# Fitting a minibinder to a Holliday junction resolvase

A tryptophan in a loop, just past the end of a helix and followed by a lysine and a phenylalanine, is the landmark of this site. Nearby, another helix presents a tyrosine and a leucine beside a run of charged residues. The target is a Holliday junction resolvase from unclassified Caudoviricetes, and the binder is a 94-residue minibinder. Nothing here is measured: every structure and every effect is a prediction.

Target sequence: MSNKKYLWAFDISLRNTGLAIYDLEEKKFIYVGSFLTEKIYATKQYKGLNLHALKLKRITEWIKELYLKYPPEVVAMEQIISKKKKTAKGFAFAQHNDIIALSKVHGVIQCMLWKFPMEIYSPTTIKKHVIKGNASKDLVQDILKLRFPYIDFQDDDQSDAVAVAVTYLVEKGLIEWKKPLIKDVVKTRRENDL

Starting binder: MELTKSDIGFLVFLFEAPAANAVKKYLKKHGLTEDSDFTQEQLLEQALAILQAALKHEEEEAAAGDYDPTSRGLRKAIREARAAVRKALREVRA

Structure prediction before any mutation:
Amino acid sequence: MSNKKYLWAFDISLRNTGLAIYDLEEKKFIYVGSFLTEKIYATKQYKGLNLHALKLKRITEWIKELYLKYPPEVVAMEQIISKKKKTAKGFAFAQHNDIIALSKVHGVIQCMLWKFPMEIYSPTTIKKHVIKGNASKDLVQDILKLRFPYIDFQDDDQSDAVAVAVTYLVEKGLIEWKKPLIKDVVKTRRENDL
Amino acid sequence: MELTKSDIGFLVFLFEAPAANAVKKYLKKHGLTEDSDFTQEQLLEQALAILQAALKHEEEEAAAGDYDPTSRGLRKAIREARAAVRKALREVRA
């Protein structure tokens, strides 16, 4: 176990939870990763188990592993949003099931890390701290790749977790964040796409 | 490495019954209670007992027949944490 101070920032989902761990003393990300549960299946040993419970158990094991390496001082996460309830149809059931799964993971992670201060940010707040509240997800991710070139993002859930961490760091005055001109981000992306 | 009672309590919460039993056994063996003032050596000894019990539990789960990459990572992390606690114990005892 380490005595260093760490920020843990989550992009929580049952399918692929993203986690960014920021060293508050070294002022850099020391872990950016995600935990994919897509390949977890019921087996003979787990016959009769609820598949969500098995996925949740594996997520807790991943968190225990990281806790032993980088014990958190503070935790940040994105708020569950149900702000736009669509008309109740088959589409609404699919969104309902996604929110239920998301809520299960939120509950497990909050329970596991209950003793640490927790900051919960709306998606709009996160985007506003990176660039602007109505920014596209792609723009936010492009900015994070530009700002943290040493991070090899393997998926979008990892960059989303870094966005949560940036929100905490900016709100607490722990990082100096200069918002780039959007035209410069778009120009850089077009040059890198060559 | 510096530990507190709060760190021990959280490890017990995190690693559940095997950890709780390990601390209970340690306290009984040394004539201590949860209300005792612990030295750094005693806190490190409790952490060591927790990590040894947690590793035994995870090894028993793995021996039950299922390969699980997450369980392997957790067992490795427990062994590394145990090594760090053993190093800290040697330094405190020196």

The binder's first helix lies against the target's W114 loop, Y67 and L68, while its fourth helix follows the target from E61 to L68. Each trial makes one script-chosen change to the baseline, the best binder so far.

## Trial 1: A84W

Binder A84, in helix 4, only grazes target M1. With tryptophan in its place, predicted affinity is about the same, and the baseline stands. The large ring does rest against M1, but extra contact with a chain end, which is often mobile, seems to be worth little.

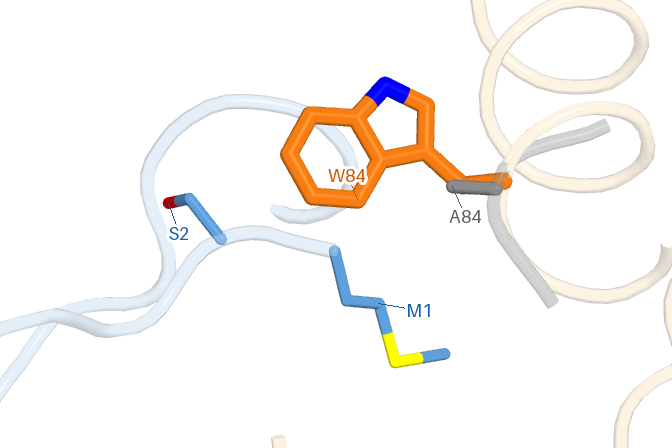
A84W beside target M1 and S2, with the old side chain gray, the new one orange and target residues blue. Dashes in these pictures mark polar contacts in a single prediction; the discussion ignores those that don't recur across predictions.

## Trial 2: L74N

Asparagine replaces binder L74, a helix 4 residue lying against target E61 and K64. Predicted affinity is far lower, and the change is dropped. The variant has no reliable placement on the target. Leucine probably fits against the hydrocarbon stems of these charged residues in a way that a polar amide cannot.

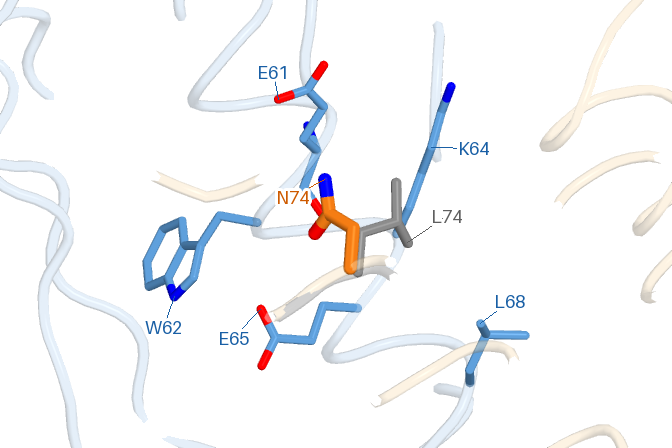
L74N, laid onto the earlier design's pose, with target E61, W62, K64, E65 and L68.

## Trial 3: F15H

In helix 1, binder F15 rests on target L68. Histidine here gives a much lower predicted affinity and is not kept. No dependable pose emerges. Although histidine is also a flat ring, it is smaller and more polar, and likely a poorer partner for leucine.

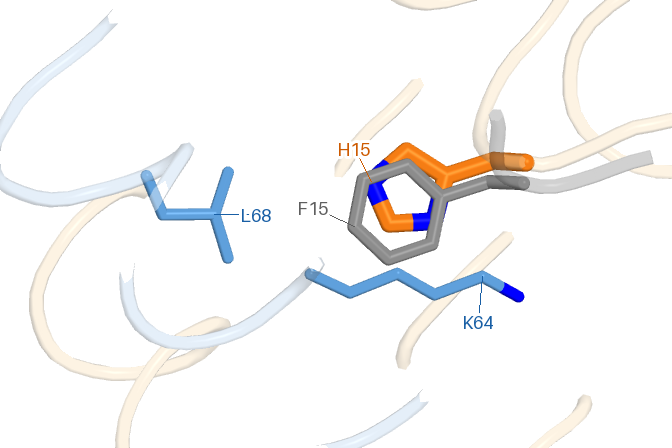
F15H with target K64 and L68.

## Trial 4: D66E

Binder D66, a loop residue that brushes target Q45 and Y46, becomes glutamate. Predicted affinity is essentially unchanged, so aspartate stays. The longer acid makes only glancing contact with target Y46 and R58, apparently too little for the added reach to matter.

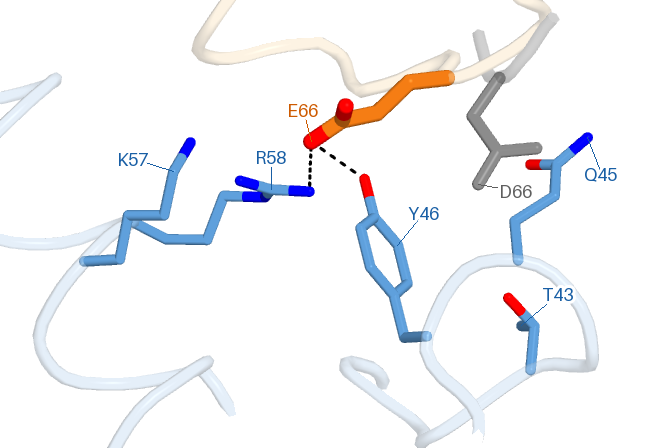
D66E with target T43, Q45, Y46, K57 and R58.

## Trial 5: F15K

Lysine takes the place of binder F15, the ring against target L68. The result is a far lower predicted affinity, and phenylalanine remains. The complex cannot be modelled with confidence; a flexible, charged chain presumably offers L68 no substitute for a broad nonpolar face.

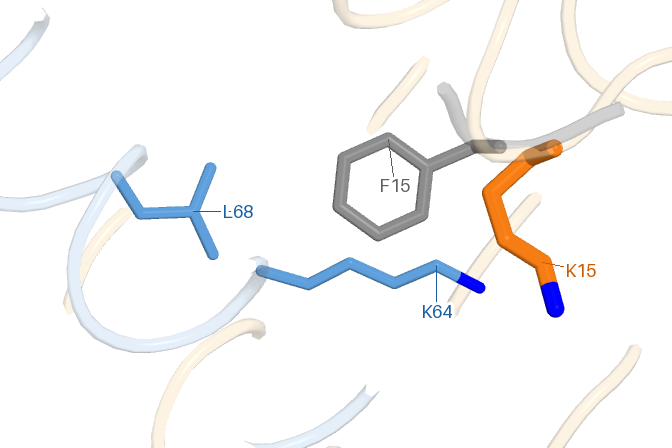
F15K with target K64 and L68.

## Trial 6: A81Q

Binder A81, which meets target L68 from helix 4, changes to glutamine. Predicted affinity holds level, and the baseline is retained. Glutamine lies against target M1 instead of L68. The position may be near enough to the rim for a longer side chain to turn aside at little cost.

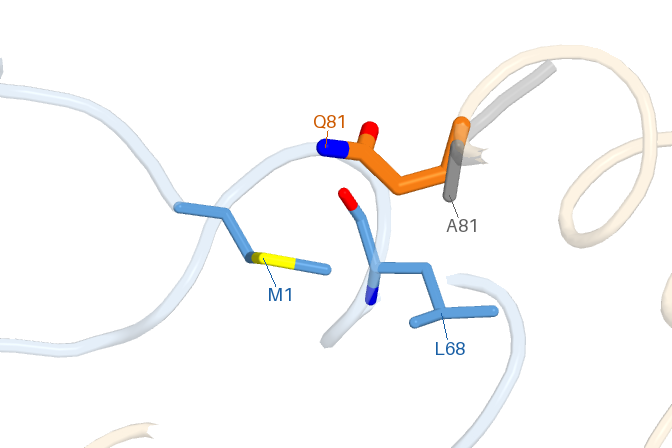
A81Q with target M1 and L68.

## Trial 7: F10W

Binder F10, in helix 1, nestles among target Y67, M112, L113, K115 and F116. When it becomes tryptophan, predicted affinity is lower, and the change is set aside.

The indole keeps those neighbours, reaches target W114 and hydrogen-bonds to target Y67, but the backbone hydrogen bond between binder S6 and target K115 disappears. The larger ring may nudge the helix out of position, costing more than its new contacts return.

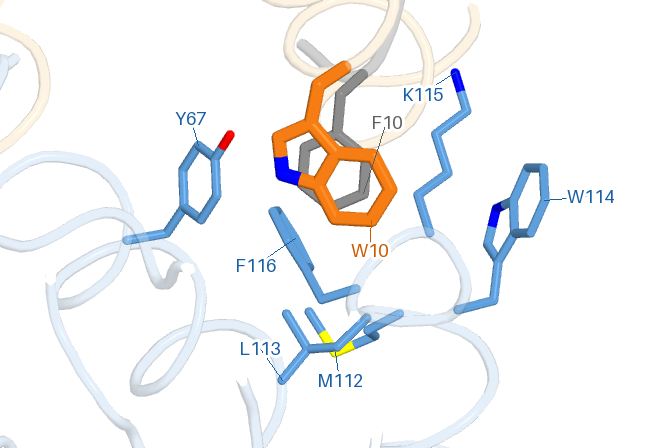
F10W with target Y67, M112, L113, W114, K115 and F116.

## Trial 8: D66Y

Tyrosine replaces binder D66, the loop aspartate that skims target Q45 and Y46. There is no appreciable shift in predicted affinity, and the baseline holds. Like glutamate, tyrosine only grazes target Y46 and R58, suggesting that neither charge nor bulk matters much here in this baseline.

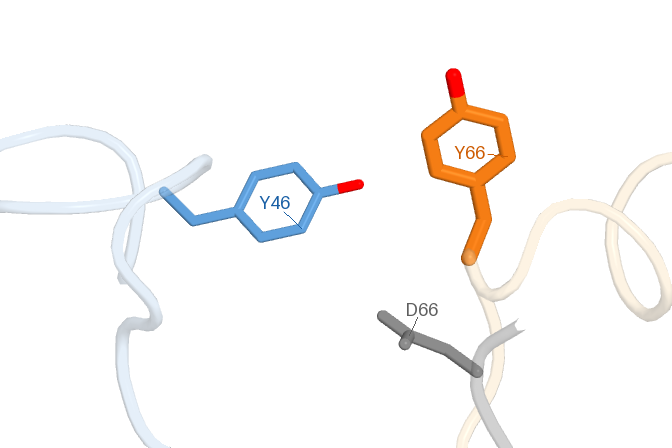
D66Y with target Y46, the old binder laid onto the new pose.

## Trial 9: A84T

Binder A84, in faint contact with target M1, becomes threonine. Predicted affinity stays about the same, and alanine is kept. Threonine finds no lasting partner, and binder F10 loses its contact with target L113. Since alanine, threonine and tryptophan fare alike, position 84 appears peripheral.

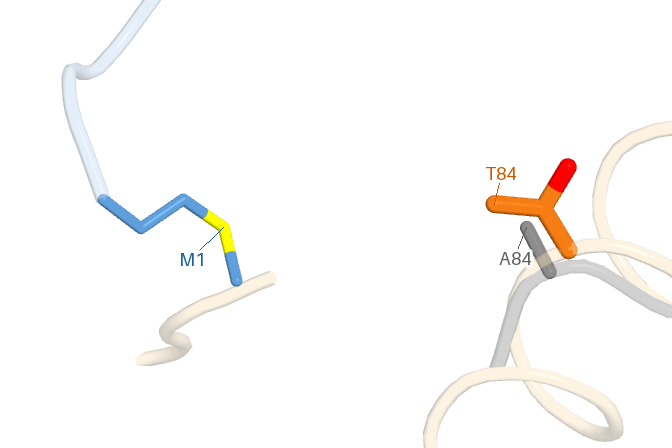
A84T with target M1.

## Trial 10: I78S

Binder I78, which presses on target L68 from helix 4, changes to serine. Predicted affinity is higher, and I78S enters the baseline.

Serine scarcely reaches L68, and the gains appear elsewhere. Binder D68 now meets target L54 and forms a backbone hydrogen bond with target K57, while binder S71 forms one with target E61. Removing a bulky, branched side chain may let helix 4 and the preceding loop settle more favorably on the target.

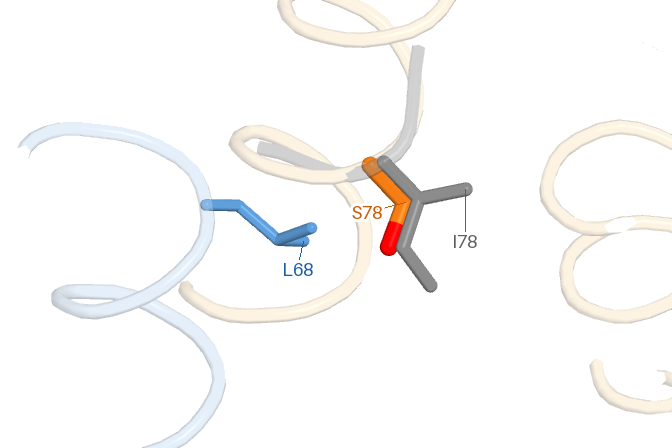
I78S with target L68.

## Trial 11: F15L

On the new baseline, leucine replaces binder F15 against target L68. This makes predicted affinity far lower, and the change is discarded.

Leucine has no steady hold on the target. Binder E16 gains a salt bridge to target K64, but the D68 and S71 contacts that came with I78S vanish. Taken with histidine and lysine, this suggests that the position needs phenylalanine's reach and shape as well as its nonpolar character.

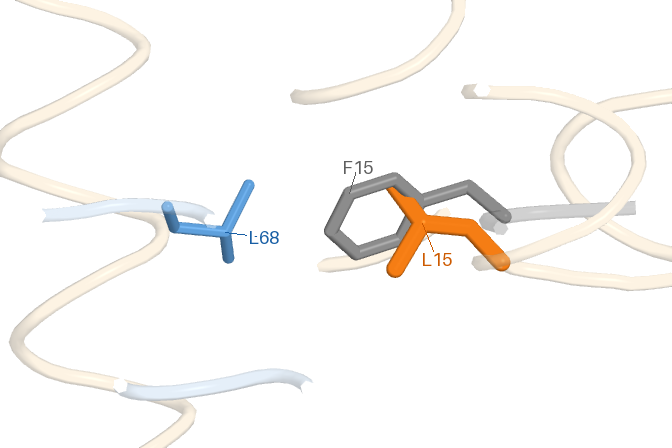
F15L with target L68.

## Trial 12: L14K

Binder L14, in helix 1, leans on target Y67 and shares a backbone hydrogen bond with target K64. With lysine there, predicted affinity is much lower, so leucine stays. The binder's placement becomes uncertain. A likely cause is the cost of pushing a charge into a largely nonpolar contact.

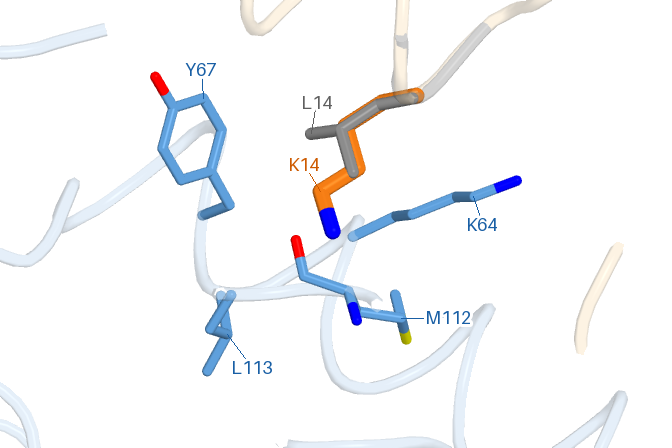
L14K, laid onto the earlier design's pose, with target K64, Y67, M112 and L113.

## Trial 13: L74I

Binder L74, now lying against target E61, K64 and E65, becomes its isomer isoleucine. Predicted affinity is far lower, and the baseline is unaltered. No trustworthy pose is found. Isoleucine is similarly hydrophobic but branches nearer the backbone, so this result and that of asparagine point to a need for leucine's particular nonpolar shape.

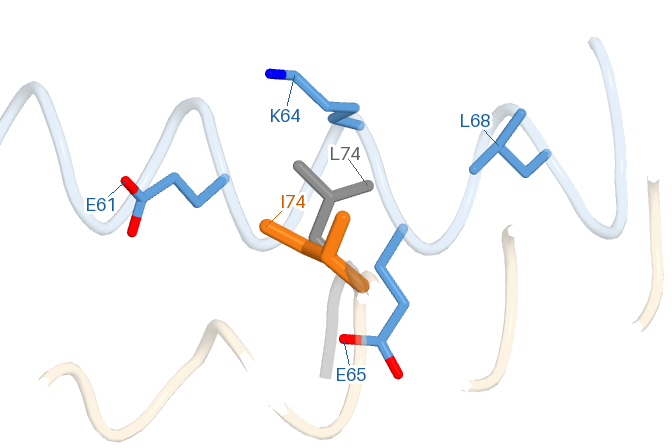
L74I with target E61, K64, E65 and L68.

## Trial 14: L14E

Glutamate replaces binder L14, the neighbour of target Y67 and K64. The variant has a much lower predicted affinity and is not carried forward. Its binding mode is unresolved. Because both positive and negative side chains fare badly, the trouble is probably buried charge and lost nonpolar contact, whatever the sign.

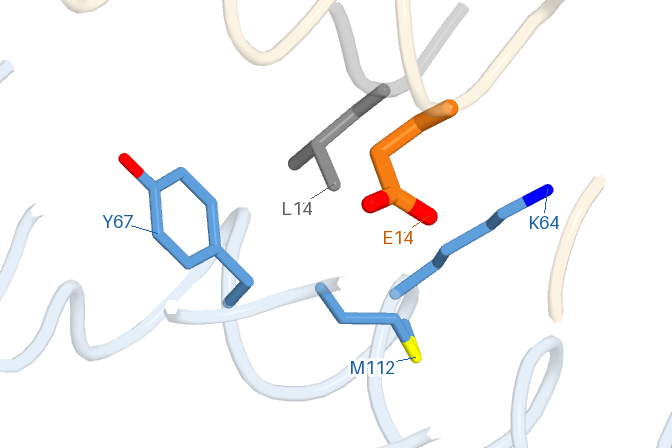
L14E with target K64, Y67 and M112.

## Trial 15: F10W

Tryptophan is tried again at binder F10, now with S78 present; the phenylalanine still touches target Y67, M112, L113, K115 and F116. This time predicted affinity is far lower, and F10 remains.

The indole holds only K115 and F116. Binder S6 loses its hydrogen bonds to target K115, and binder D68 leaves target L54. Binder F15 reaches target K64, and binder E61 pairs with target K57 while nearing the target's own E61, a like charge. Such scattered effects suggest that the larger ring displaces the whole binder.

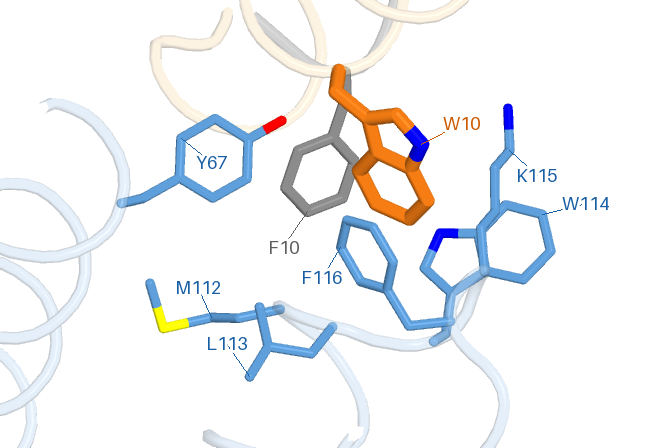
F10W in the binder carrying S78, with target Y67, M112, L113, W114, K115 and F116.

## Trial 16: D68N

Binder D68, in the loop before helix 4, touches target L54, makes a backbone hydrogen bond with target K57 and forms salt bridges with K57 and R58. It also lies close to the negative target E61. Changing it to asparagine leaves predicted affinity about level, and aspartate is kept.

The amide preserves the backbone bond, rests on K57 and hydrogen-bonds to R58. Binder P69 and S71 gain hydrogen bonds to target R58 and E61 respectively, while binder A77 parts from target L68. New bonds and relief from repulsion plausibly offset the lost salt bridges.

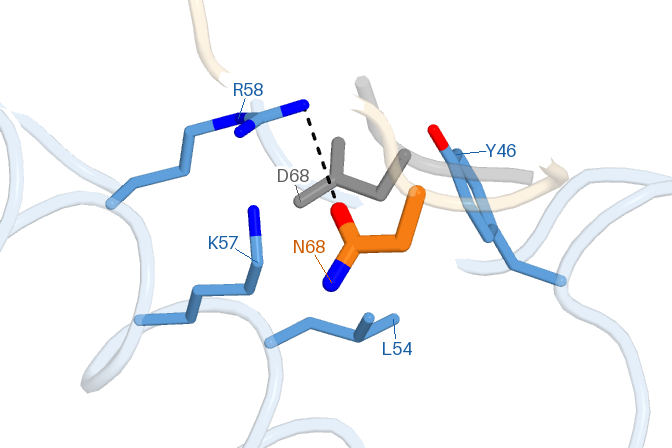
D68N with target Y46, L54, K57 and R58.

## Trial 17: A77G

Binder A77, set against target E65 and L68 in helix 4, becomes glycine. A far lower predicted affinity follows, and alanine stays. The variant cannot be placed with any certainty. Glycine removes the contacting methyl group and tends to loosen helices; either effect could be responsible.

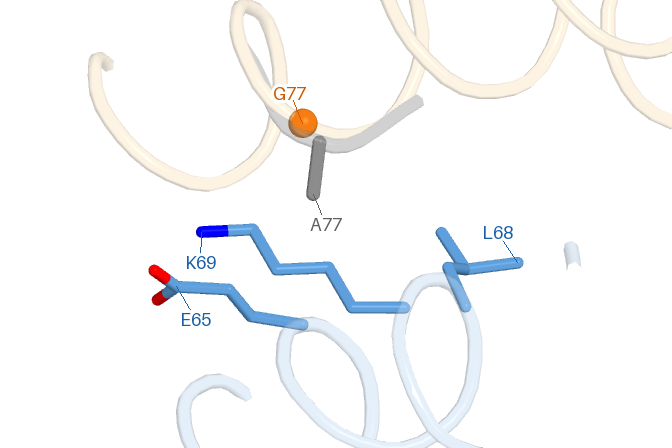
A77G, laid onto the earlier design's pose, with target E65, L68 and K69.

## Trial 18: G73R

Arginine replaces binder G73, a helix 4 residue that hardly reaches target E65. Predicted affinity is higher, and G73R joins I78S in the baseline.

Arginine lies along E65 and forms a salt bridge with it. Binder F15 gains contact with target K64, and binder D66 pairs with target R58, though it also nears the like-charged target E61. Binder L3 leaves target M1, and binder D68 gives up its contact with target L54 and its backbone bond to target K57. The new charge pair at E65 probably helps, and replacing glycine may also steady the helix.

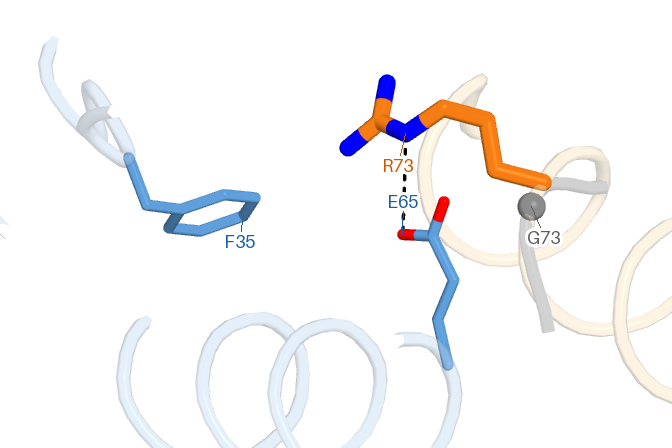
G73R with target F35 and E65.

## What the target wants from a binder

The best design carries I78S and G73R. Its predicted affinity is far higher than that of the start, and its interface is modelled with confidence.

Final binder: MELTKSDIGFLVFLFEAPAANAVKKYLKKHGLTEDSDFTQEQLLEQALAILQAALKHEEEEAAAGDYDPTSRRLRKASREARAAVRKALREVRA

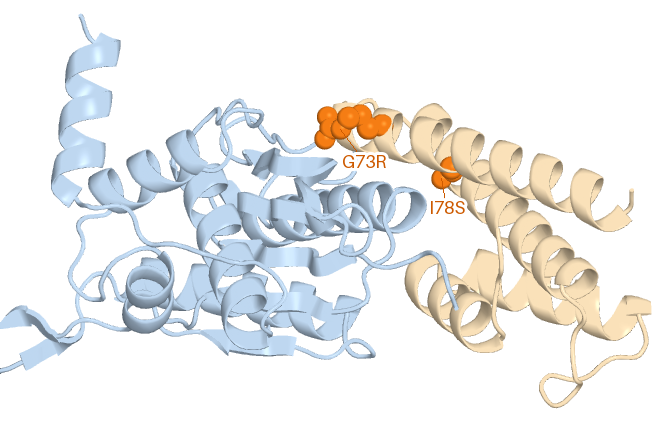
The whole final complex, with the target pale blue, the binder pale orange and side chains that differ from the start as orange spheres.

The predictions favor a closely fitted nonpolar core. On binder helix 1, that means phenylalanine at 10 for the patch between target Y67 and F116, leucine at 14 against target Y67, and phenylalanine at 15 over target K64 and L68. Binder F13 meets target C111, M112 and W114, and binder S6 hydrogen-bonds to target K115, though neither is varied. On helix 4, the preference is for leucine at 74 and alanine at 77, both lying against charged target side chains.

Around this core, the predictions favor a small serine over isoleucine at binder position 78, and arginine at 73 opposite target E65. Binder D66, D68, T70 and S71 line the charged area around target R58 and E61, where position 68 accepts an acid or an amide. Positions 66, 81 and 84 tolerate the changes tried, without gain.

The changes to avoid are those that disturb the core: a larger ring at 10, either charge at 14, a smaller or more polar side chain at 15, altered branching or polarity at 74, and glycine at 77. At these positions, even a substitution that looks conservative can leave predicted affinity far lower.